# Interface swaps in an antibody Fv against a Massilia lipocalin-like protein

A loop lysine, met by a cluster of aspartates from the starting antibody Fv, marks this site on a lipocalin-like domain-containing protein from Massilia. All structures and outcomes here come from comparing computed models of the interface, not from measurement.

Target: MTAPVIATLALAALPAWADAPADYEQAVVGKWRLTAALDGADVTSLDEKEAQRLVGRVFTIRRDAITFGDRKCGPSEFEAESVEPRMFVREQFHADAAKLHLPSPVTVVDLSCTSVFIKNAVTLVIAWKGWFFDAVRVKR

Starting Fv: VH: QVQLVQSGAEVKKPGASVKVSCKASGYTLIYDDTHWVRQAPGQGLEWMGYIRFHGGRKKYNEKFKGKATMTSDTSASTAYMELSSLRSDDTAVYYCARDYPGIHTMAYWGQGTTVTVSS VL: DIVMTQSPSTLSASVGDRVTITCKASQSIGDDLAWYQQKPGKAPKLLISDAKKLQSGVPSRFSGSGSGTEFTLTISSLQPDDFATYFCQQVNFYPFTFGQGTKLEIK

Predicted complex (target, then binder):
Amino acid sequence: MTAPVIATLALAALPAWADAPADYEQAVVGKWRLTAALDGADVTSLDEKEAQRLVGRVFTIRRDAITFGDRKCGPSEFEAESVEPRMFVREQFHADAAKLHLPSPVTVVDLSCTSVFIKNAVTLVIAWKGWFFDAVRVKR
Amino acid sequence: QVQLVQSGAEVKKPGASVKVSCKASGYTLIYDDTHWVRQAPGQGLEWMGYIRFHGGRKKYNEKFKGKATMTSDTSASTAYMELSSLRSDDTAVYYCARDYPGIHTMAYWGQGTTVTVSS
Amino acid sequence: DIVMTQSPSTLSASVGDRVTITCKASQSIGDDLAWYQQKPGKAPKLLISDAKKLQSGVPSRFSGSGSGTEFTLTISSLQPDDFATYFCQQVNFYPFTFGQGTKLEIK
Repeated sequence: MTAPVIATLALAALPAWADAPADYEQAVVGKWRLTAALDGADVTSLDEKEAQRLVGRVFTIRRDAITFGDRKCGPSEFEAESVEPRMFVREQFHADAAKLHLPSPVTVVDLSCTSVFIKNAVTLVIAWKGWFFDAVRVKR
Repeated sequence: QVQLVQSGAEVKKPGASVKVSCKASGYTLIYDDTHWVRQAPGQGLEWMGYIRFHGGRKKYNEKFKGKATMTSDTSASTAYMELSSLRSDDTAVYYCARDYPGIHTMAYWGQGTTVTVSS
Repeated sequence: DIVMTQSPSTLSASVGDRVTITCKASQSIGDDLAWYQQKPGKAPKLLISDAKKLQSGVPSRFSGSGSGTEFTLTISSLQPDDFATYFCQQVNFYPFTFGQGTKLEIK
């Protein structure tokens, strides 16, 4: 007794930046402690003293919101792209990527009120108010 | 340093469409968001939405979904907003404005485009 | 939508006066507030970002204060060039709503 199985072959050629949406959401959702203020863009809302005061604080990324201190924004949209960091940071942020130490290429994830770069499995670079911060994942 | 130059005033009949342009001159910031803001005669400011040149990402104020369509031409450093099915209460000045990435305040403004809808 | 309520709607003042304009948000917006100046027939001009950050080229007589739900724009000594309409805007959450405006008139 055999039942026919109809297999539909779907040919989908996705760009590299779109091929695993749930994986990059999982990679950035969570709590992230800022560990260093790396560099500021040409135009910032923070001066260097203000940026340094943020080191040690926790940046929280959820699907419904991003929170940092008293600020809440979102919902998060998690649009990801694989980019060459030197040109992207220069063109997108009016900044120099040299002090960010990003891999090439790097995954950038657009959130509602900022962007983050996936530096490695446990580290993000978070853009915030014109500054860039290293951040490490805090326990779940 | 950045100037935003908008297309000229338009007079339209109800039911028509209009497409307003906003060209950045000087240094081109292709990843910055271009916001659209309207101001009806004697009224305050209303945020309509934004479009990002890179990737074409858009966000509309729900009030203007279906009324406004934002597009861009990155090679011309120009953002567009089309208003469809015009009504007399669409009469307003329409501004484009640019923020900096991650700082959603509008530092640079176009001169405004007056759209008048009259029968 | 986050509602931004400005007060007063109209303010009459003389050159040299200290004036205060307030803006109230319907929910906490942290420091995600901007202040704009608009003169008749002109585009708005950004004065203050992040509630308190004075923009380049804006005279130091302008200052911003507040966080959360209540914000204040202060002009310490009013000059003739300051007679205009002032708007606050929240940039915390979409849609990025403006207050209804405060018209500052010469007395």

Numbering is sequential along each chain. Binder residues carry VH or VL, and all others belong to the target. Each candidate is made from and compared with the current lead, initially the starting Fv.

## VH Y31E and VL F93L

VH Tyr31 in CDR-H1 rests against the target's helical Phe88, Glu91 and Gln92, and VL Phe93 in CDR-L3 against Gly74 and Pro75. In summary, the pair is a predicted setback and is dropped. The pose is too uncertain to assign new contacts. A carboxylate near Glu91 may be unfavorable, but the swaps cannot be judged separately.

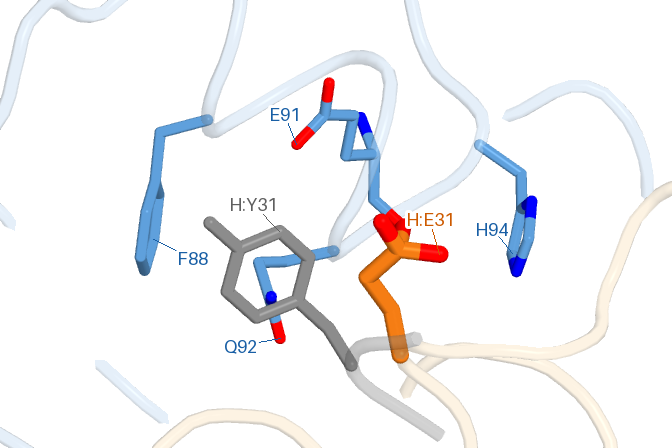
VH Y31E, with the old side chain gray, the new one orange, and target Phe88, Glu91, Gln92 and His94 blue. In every panel, a dashed line is a polar contact in that particular model; the text follows the consensus of the predictions, so the two can differ.

## VH Y27E and VL N92D

VH Tyr27 in CDR-H1 grazes His94, while VL Asn92 in CDR-L3 skims Arg71, Lys72 and Cys73. As modeled, these swaps appear to leave binding unaffected, and neither is kept. VH Glu27 finds no stable partner, whereas VL Asp92 meets Cys73 and hydrogen-bonds through its backbone to Ser112. The added contacts bring no evident benefit.

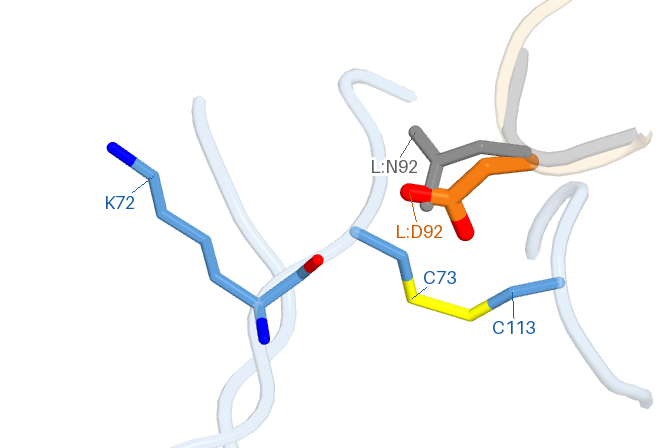
VL N92D near target Lys72, Cys73 and Cys113, with the old binder overlaid on the new pose.

## VH G102T

VH Gly102 in CDR-H3 makes only glancing contact with Cys113 and Lys129. With G102T, predicted association improves greatly, and this candidate becomes the current lead. The threonine nestles against Phe93, Thr114 and Ala127 and hydrogen-bonds to the Gly130 backbone. It probably fills a small hollow that glycine leaves empty, offering a methyl for packing and a hydroxyl for the polar main chain.

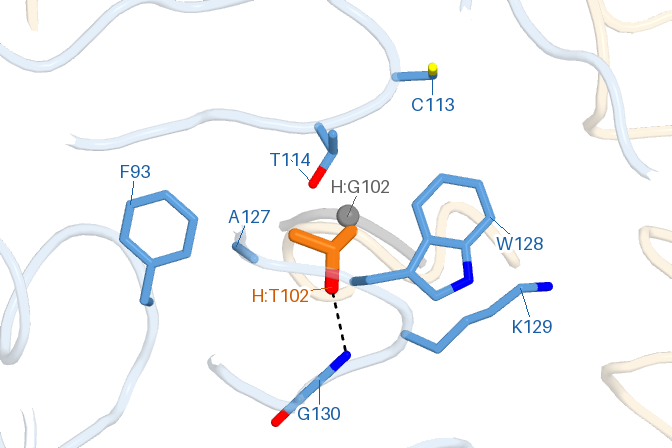
VH G102T among target Phe93, Thr114, Ala127 and Gly130.

## VH I30L and VH Y100L

VH Ile30 in CDR-H1 has no persistent target contact, while VH Tyr100 in CDR-H3 lies against Val43 and His94. For this variant, we would expect much weaker binding than the current lead's, and it is set aside. Neither leucine engages the target steadily, and VH Pro101 and VH Thr102 lose their packing against Phe93 and Thr114, respectively. The aromatic ring may help seat CDR-H3, although its removal is not tested alone.

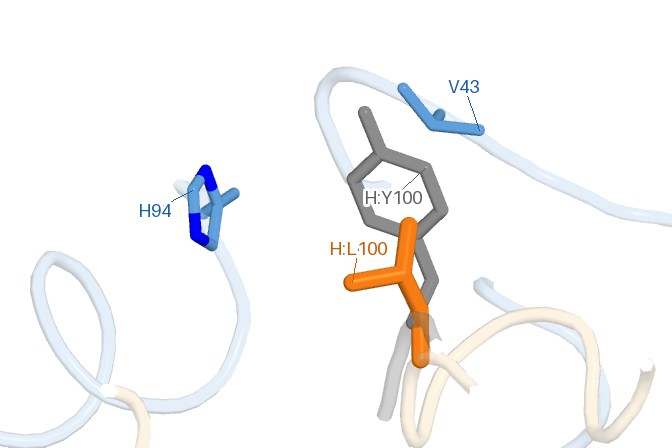
VH Y100L beside target Val43 and His94.

## VH L29S

VH Leu29 in CDR-H1 leans on His94. With L29S entered, predicted affinity is improved, and the swap is carried forward. Serine sits against Gln92 and hydrogen-bonds to its side chain and backbone. The VH Ile30 backbone also bonds to Gln92, and VH Tyr27 to Asp42, although VH Arg57 loses some contacts. A small polar residue plausibly lets the loop settle closer to the helix.

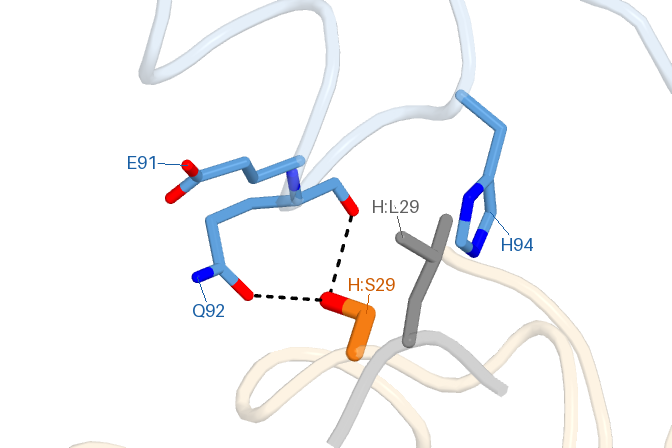
VH L29S near target Glu91, Gln92 and His94, with the old binder overlaid on the new pose.

## VH Y27R and VH R57N

VH Tyr27 hydrogen-bonds to Asp42 and touches His94. VH Arg57 in CDR-H2 forms salt bridges with Glu77 and Asp110, bonds to nearby backbone and contacts Leu111 and Ser112. The prediction amounts to a neutral change, so the current lead stands.

VH Arg27 keeps His94 and pairs with Asp42, though close to the like-charged Arg90. VH Asn57 scarcely reaches the acidic patch, and VH Tyr31 gains a hydrogen bond to Glu81. Gains in one loop may offset losses in the other.

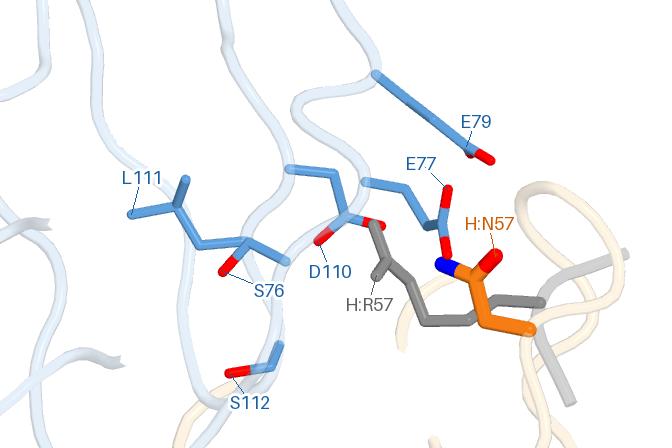
VH R57N facing target Glu77, Glu79, Asp110 and Ser112.

## VH Y31T

VH Tyr31 now spans Phe88, Gln92 and Asp110. What is modeled here is Y31T alone, which appears to impair binding and is not retained. Threonine touches Gln92 and bonds to the Glu91 backbone, but the hydrogen bonds from VH Tyr27 to Asp42 and from VH Ser29 to Gln92 disappear. The large ring likely both covers the helix and positions the surrounding loop.

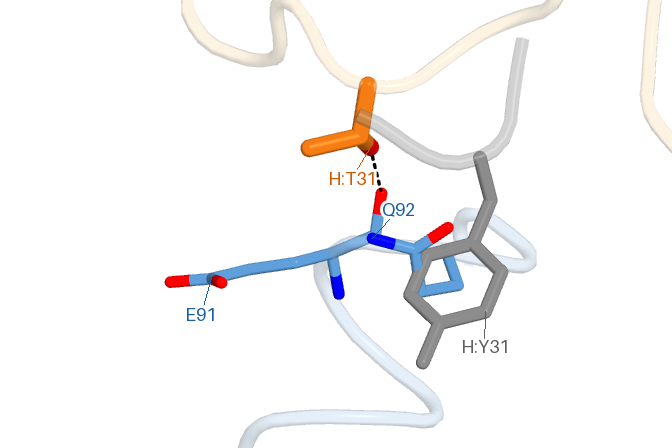
VH Y31T near target Glu91 and Gln92, with the old binder overlaid on the new pose.

## VL F93I

In the current lead, VL Phe93 lies over Lys72 and Cys73. With F93I, the computed association seems to hold, and the lead is unchanged. Isoleucine only brushes Lys72, suggesting that the ring's packing contributes little.

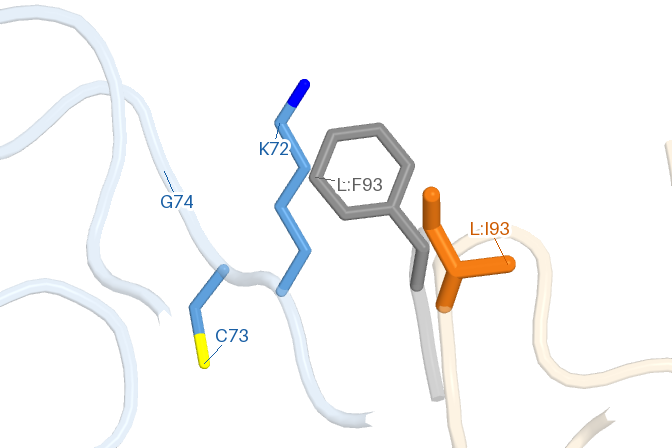
VL F93I beside target Lys72, Cys73 and Gly74.

## VH Y27S and VH Y31V

VH Tyr27 engages Asp42 and His94, and VH Tyr31 covers Phe88, Gln92 and Asp110. We would expect this variant to bind far more weakly than the current lead, which stays. VH Ser27 hardly touches His94, VH Val31 retains only Gln92, and VH Ser29 loses a hydrogen bond to Gln92. Short side chains probably cannot span this surface, consistent with Y31T, though each swap's share is unresolved.

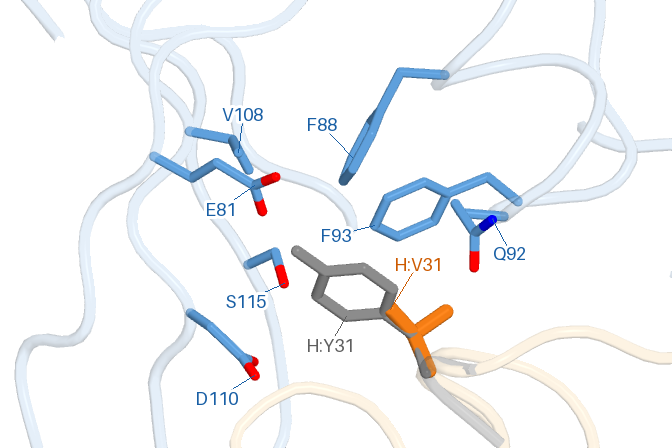
VH Y31V among target Phe88, Gln92, Phe93 and Asp110.

## VH I103V

VH Ile103 in CDR-H3 fits against Val43, Thr44, Lys129 and Gly130. Predicted affinity after I103V is maintained, and the current lead keeps isoleucine. Valine still contacts Thr44 and Lys129, so its shorter branched side chain apparently preserves enough packing.

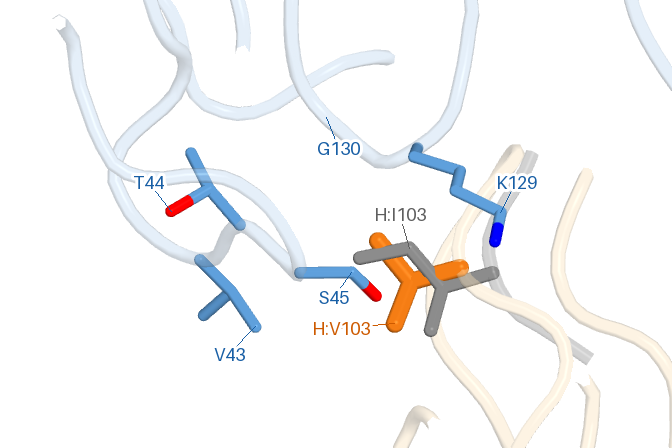
VH I103V among target Val43, Thr44, Lys129 and Gly130.

## VH I103A

The same isoleucine, between Val43 and Thr44 on one loop and Lys129 and Gly130 on another, becomes alanine. The computed result is a setback, and the swap is dropped. Alanine merely grazes Ser45 and Arg71, and VH Tyr27 loses its bond to Asp42. Taken with valine, this suggests that bridging the loops takes more bulk than a methyl group.

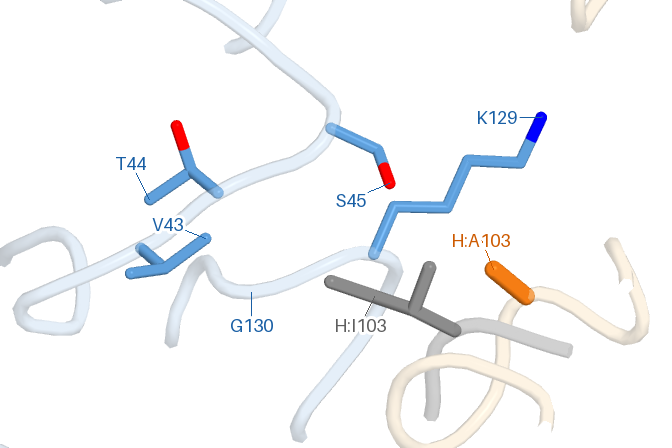
VH I103A near target Thr44, Ser45 and Lys129.

## VH T102D

VH Thr102 now contacts Thr114, Ala127 and Trp128 and hydrogen-bonds to the backbone of Lys129 and Gly130. In the model, T102D appears to impair binding severely, so threonine stays. Aspartate keeps the same packing partners but bonds to the backbone of Trp128 and Gly130, losing Lys129. With such similar contacts, the likely cost is burying a charge without a salt-bridge partner.

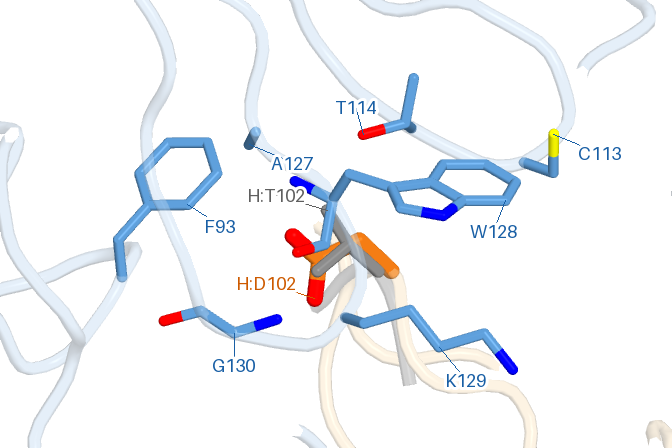
VH T102D among target Thr114, Ala127, Trp128, Lys129 and Gly130.

## VL D32N and VL F93S

VL Asp32 in CDR-L1 forms salt bridges with Arg71 and Lys129, and VL Phe93 rests on Lys72 and Cys73. With both swaps, predicted association improves, and the pair joins the current lead.

VL Asn32 lies against Arg71 and hydrogen-bonds to Lys129, while VL Ser93 makes little contact. The VL Gly30 backbone gains a bond to Asp70, VH Ile103 reaches Ser45, and VH His104 reaches Trp128. A neutral amide may ease charge crowding beside VL Asp31 and VL Asp50, which also pair with Lys129, but neither swap can be credited alone.

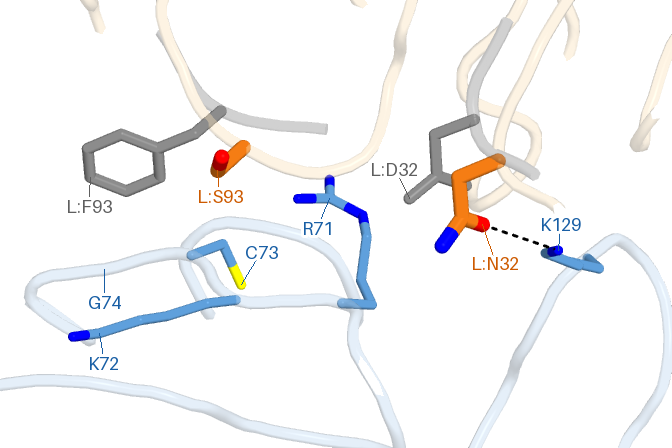
VL D32N and VL F93S near target Arg71, Lys72, Cys73 and Lys129.

## VH Y27F and VL V91E

VH Tyr27 hydrogen-bonds to Asp42 and contacts His94, while VL Val91 in CDR-L3 bonds through its backbone to Arg71. Expected binding for this variant is weaker than the current lead's, and neither swap is kept. VH Phe27 retains His94 but loses Asp42, and VL Glu91 preserves the backbone bond. The missing hydroxyl, the extra charge near the VL aspartates, or both could be responsible.

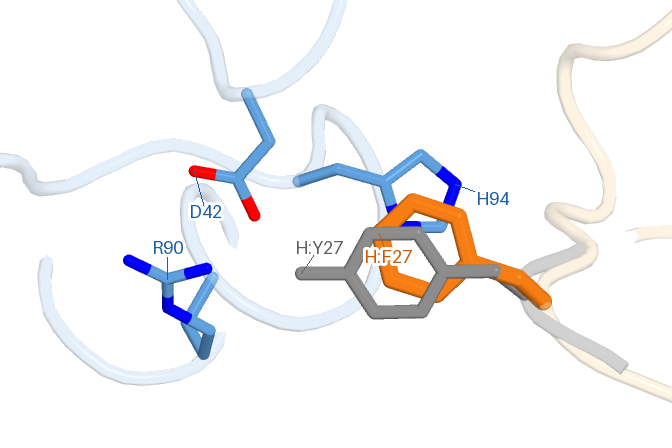
VH Y27F beside target Asp42, Arg90 and His94.

## VH T102Q

Glutamine replaces VH Thr102, which sits against Thr114, Ala127 and Trp128 and bonds to the Lys129 and Gly130 backbone. Computed affinity for T102Q is worsened, and threonine remains. Glutamine hydrogen-bonds to Thr114 and Ser115 but gives up Trp128 and Gly130, while VH Tyr100 loses His94 and VH Pro101 loses Phe93. The longer side chain seems to make its new bonds at the price of displacing its neighbors.

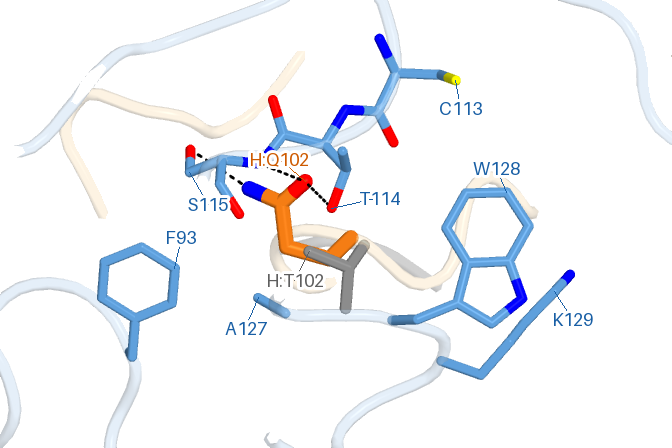
VH T102Q among target Phe93, Thr114, Ser115 and Ala127.

## VL G30S

VL Gly30 in CDR-L1 hydrogen-bonds through its backbone to Asp70. Overall, G30S is a predicted setback and is not adopted. Serine only skims Asp70, and the contacts of VH Ile103 with Ser45 and VH His104 with Trp128 vanish. Glycine may permit a backbone shape or close approach that a side chain hinders.

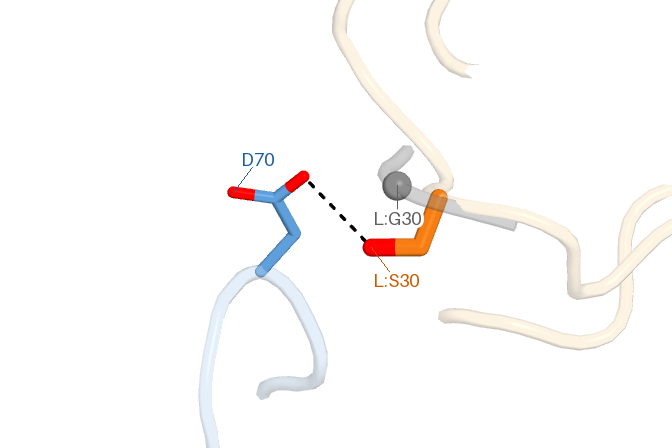
VL G30S beside target Asp70.

## The resulting Fv

The best design carries VH L29S, VH G102T, VL D32N and VL F93S. It is predicted to bind far better than the starting Fv, and its interface is modeled with confidence.

Final Fv: VH: QVQLVQSGAEVKKPGASVKVSCKASGYTSIYDDTHWVRQAPGQGLEWMGYIRFHGGRKKYNEKFKGKATMTSDTSASTAYMELSSLRSDDTAVYYCARDYPTIHTMAYWGQGTTVTVSS VL: DIVMTQSPSTLSASVGDRVTITCKASQSIGDNLAWYQQKPGKAPKLLISDAKKLQSGVPSRFSGSGSGTEFTLTISSLQPDDFATYFCQQVNSYPFTFGQGTKLEIK

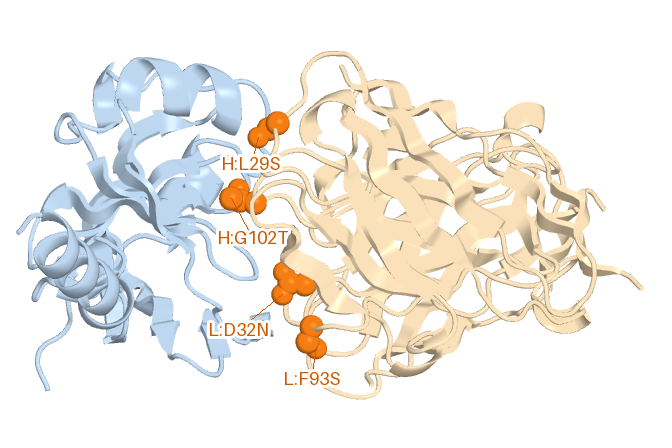
The whole final complex, with the target pale blue, the binder pale orange and side chains that differ from the start as orange spheres.

## What this target wants from a binder

The predictions favor a closely fitted CDR-H3. VH position 102 does best with small, neutral threonine against Thr114, Ala127 and Trp128. VH position 103 suits a branched aliphatic residue, either isoleucine or valine, and VH Tyr100 probably braces the loop against Val43 and His94.

In CDR-H1, they favor VH Ser29 for hydrogen bonding to Gln92 and VH Tyr31 for covering the helix. Paired swaps suggest that VH position 27 then benefits from a long side chain able to bond to Asp42. VH Arg52 and VH Arg57 meet the acidic patch around Asp110, although the latter is replaceable alongside VH Y27R.

On VL, the favored arrangement keeps Gly30 against target Asp70 and surrounds target Lys129 with VL Asp31, VL Asp50 and neutral VL Asn32, the last tested only with VL Ser93. VL position 93 needs no aromatic ring.

The models argue against glycine, glutamine and especially aspartate at VH 102, alanine at VH 103, small residues at VH 31, and serine at VL 30. A new hydrogen bond appears to be a poor trade when it unseats neighboring contacts.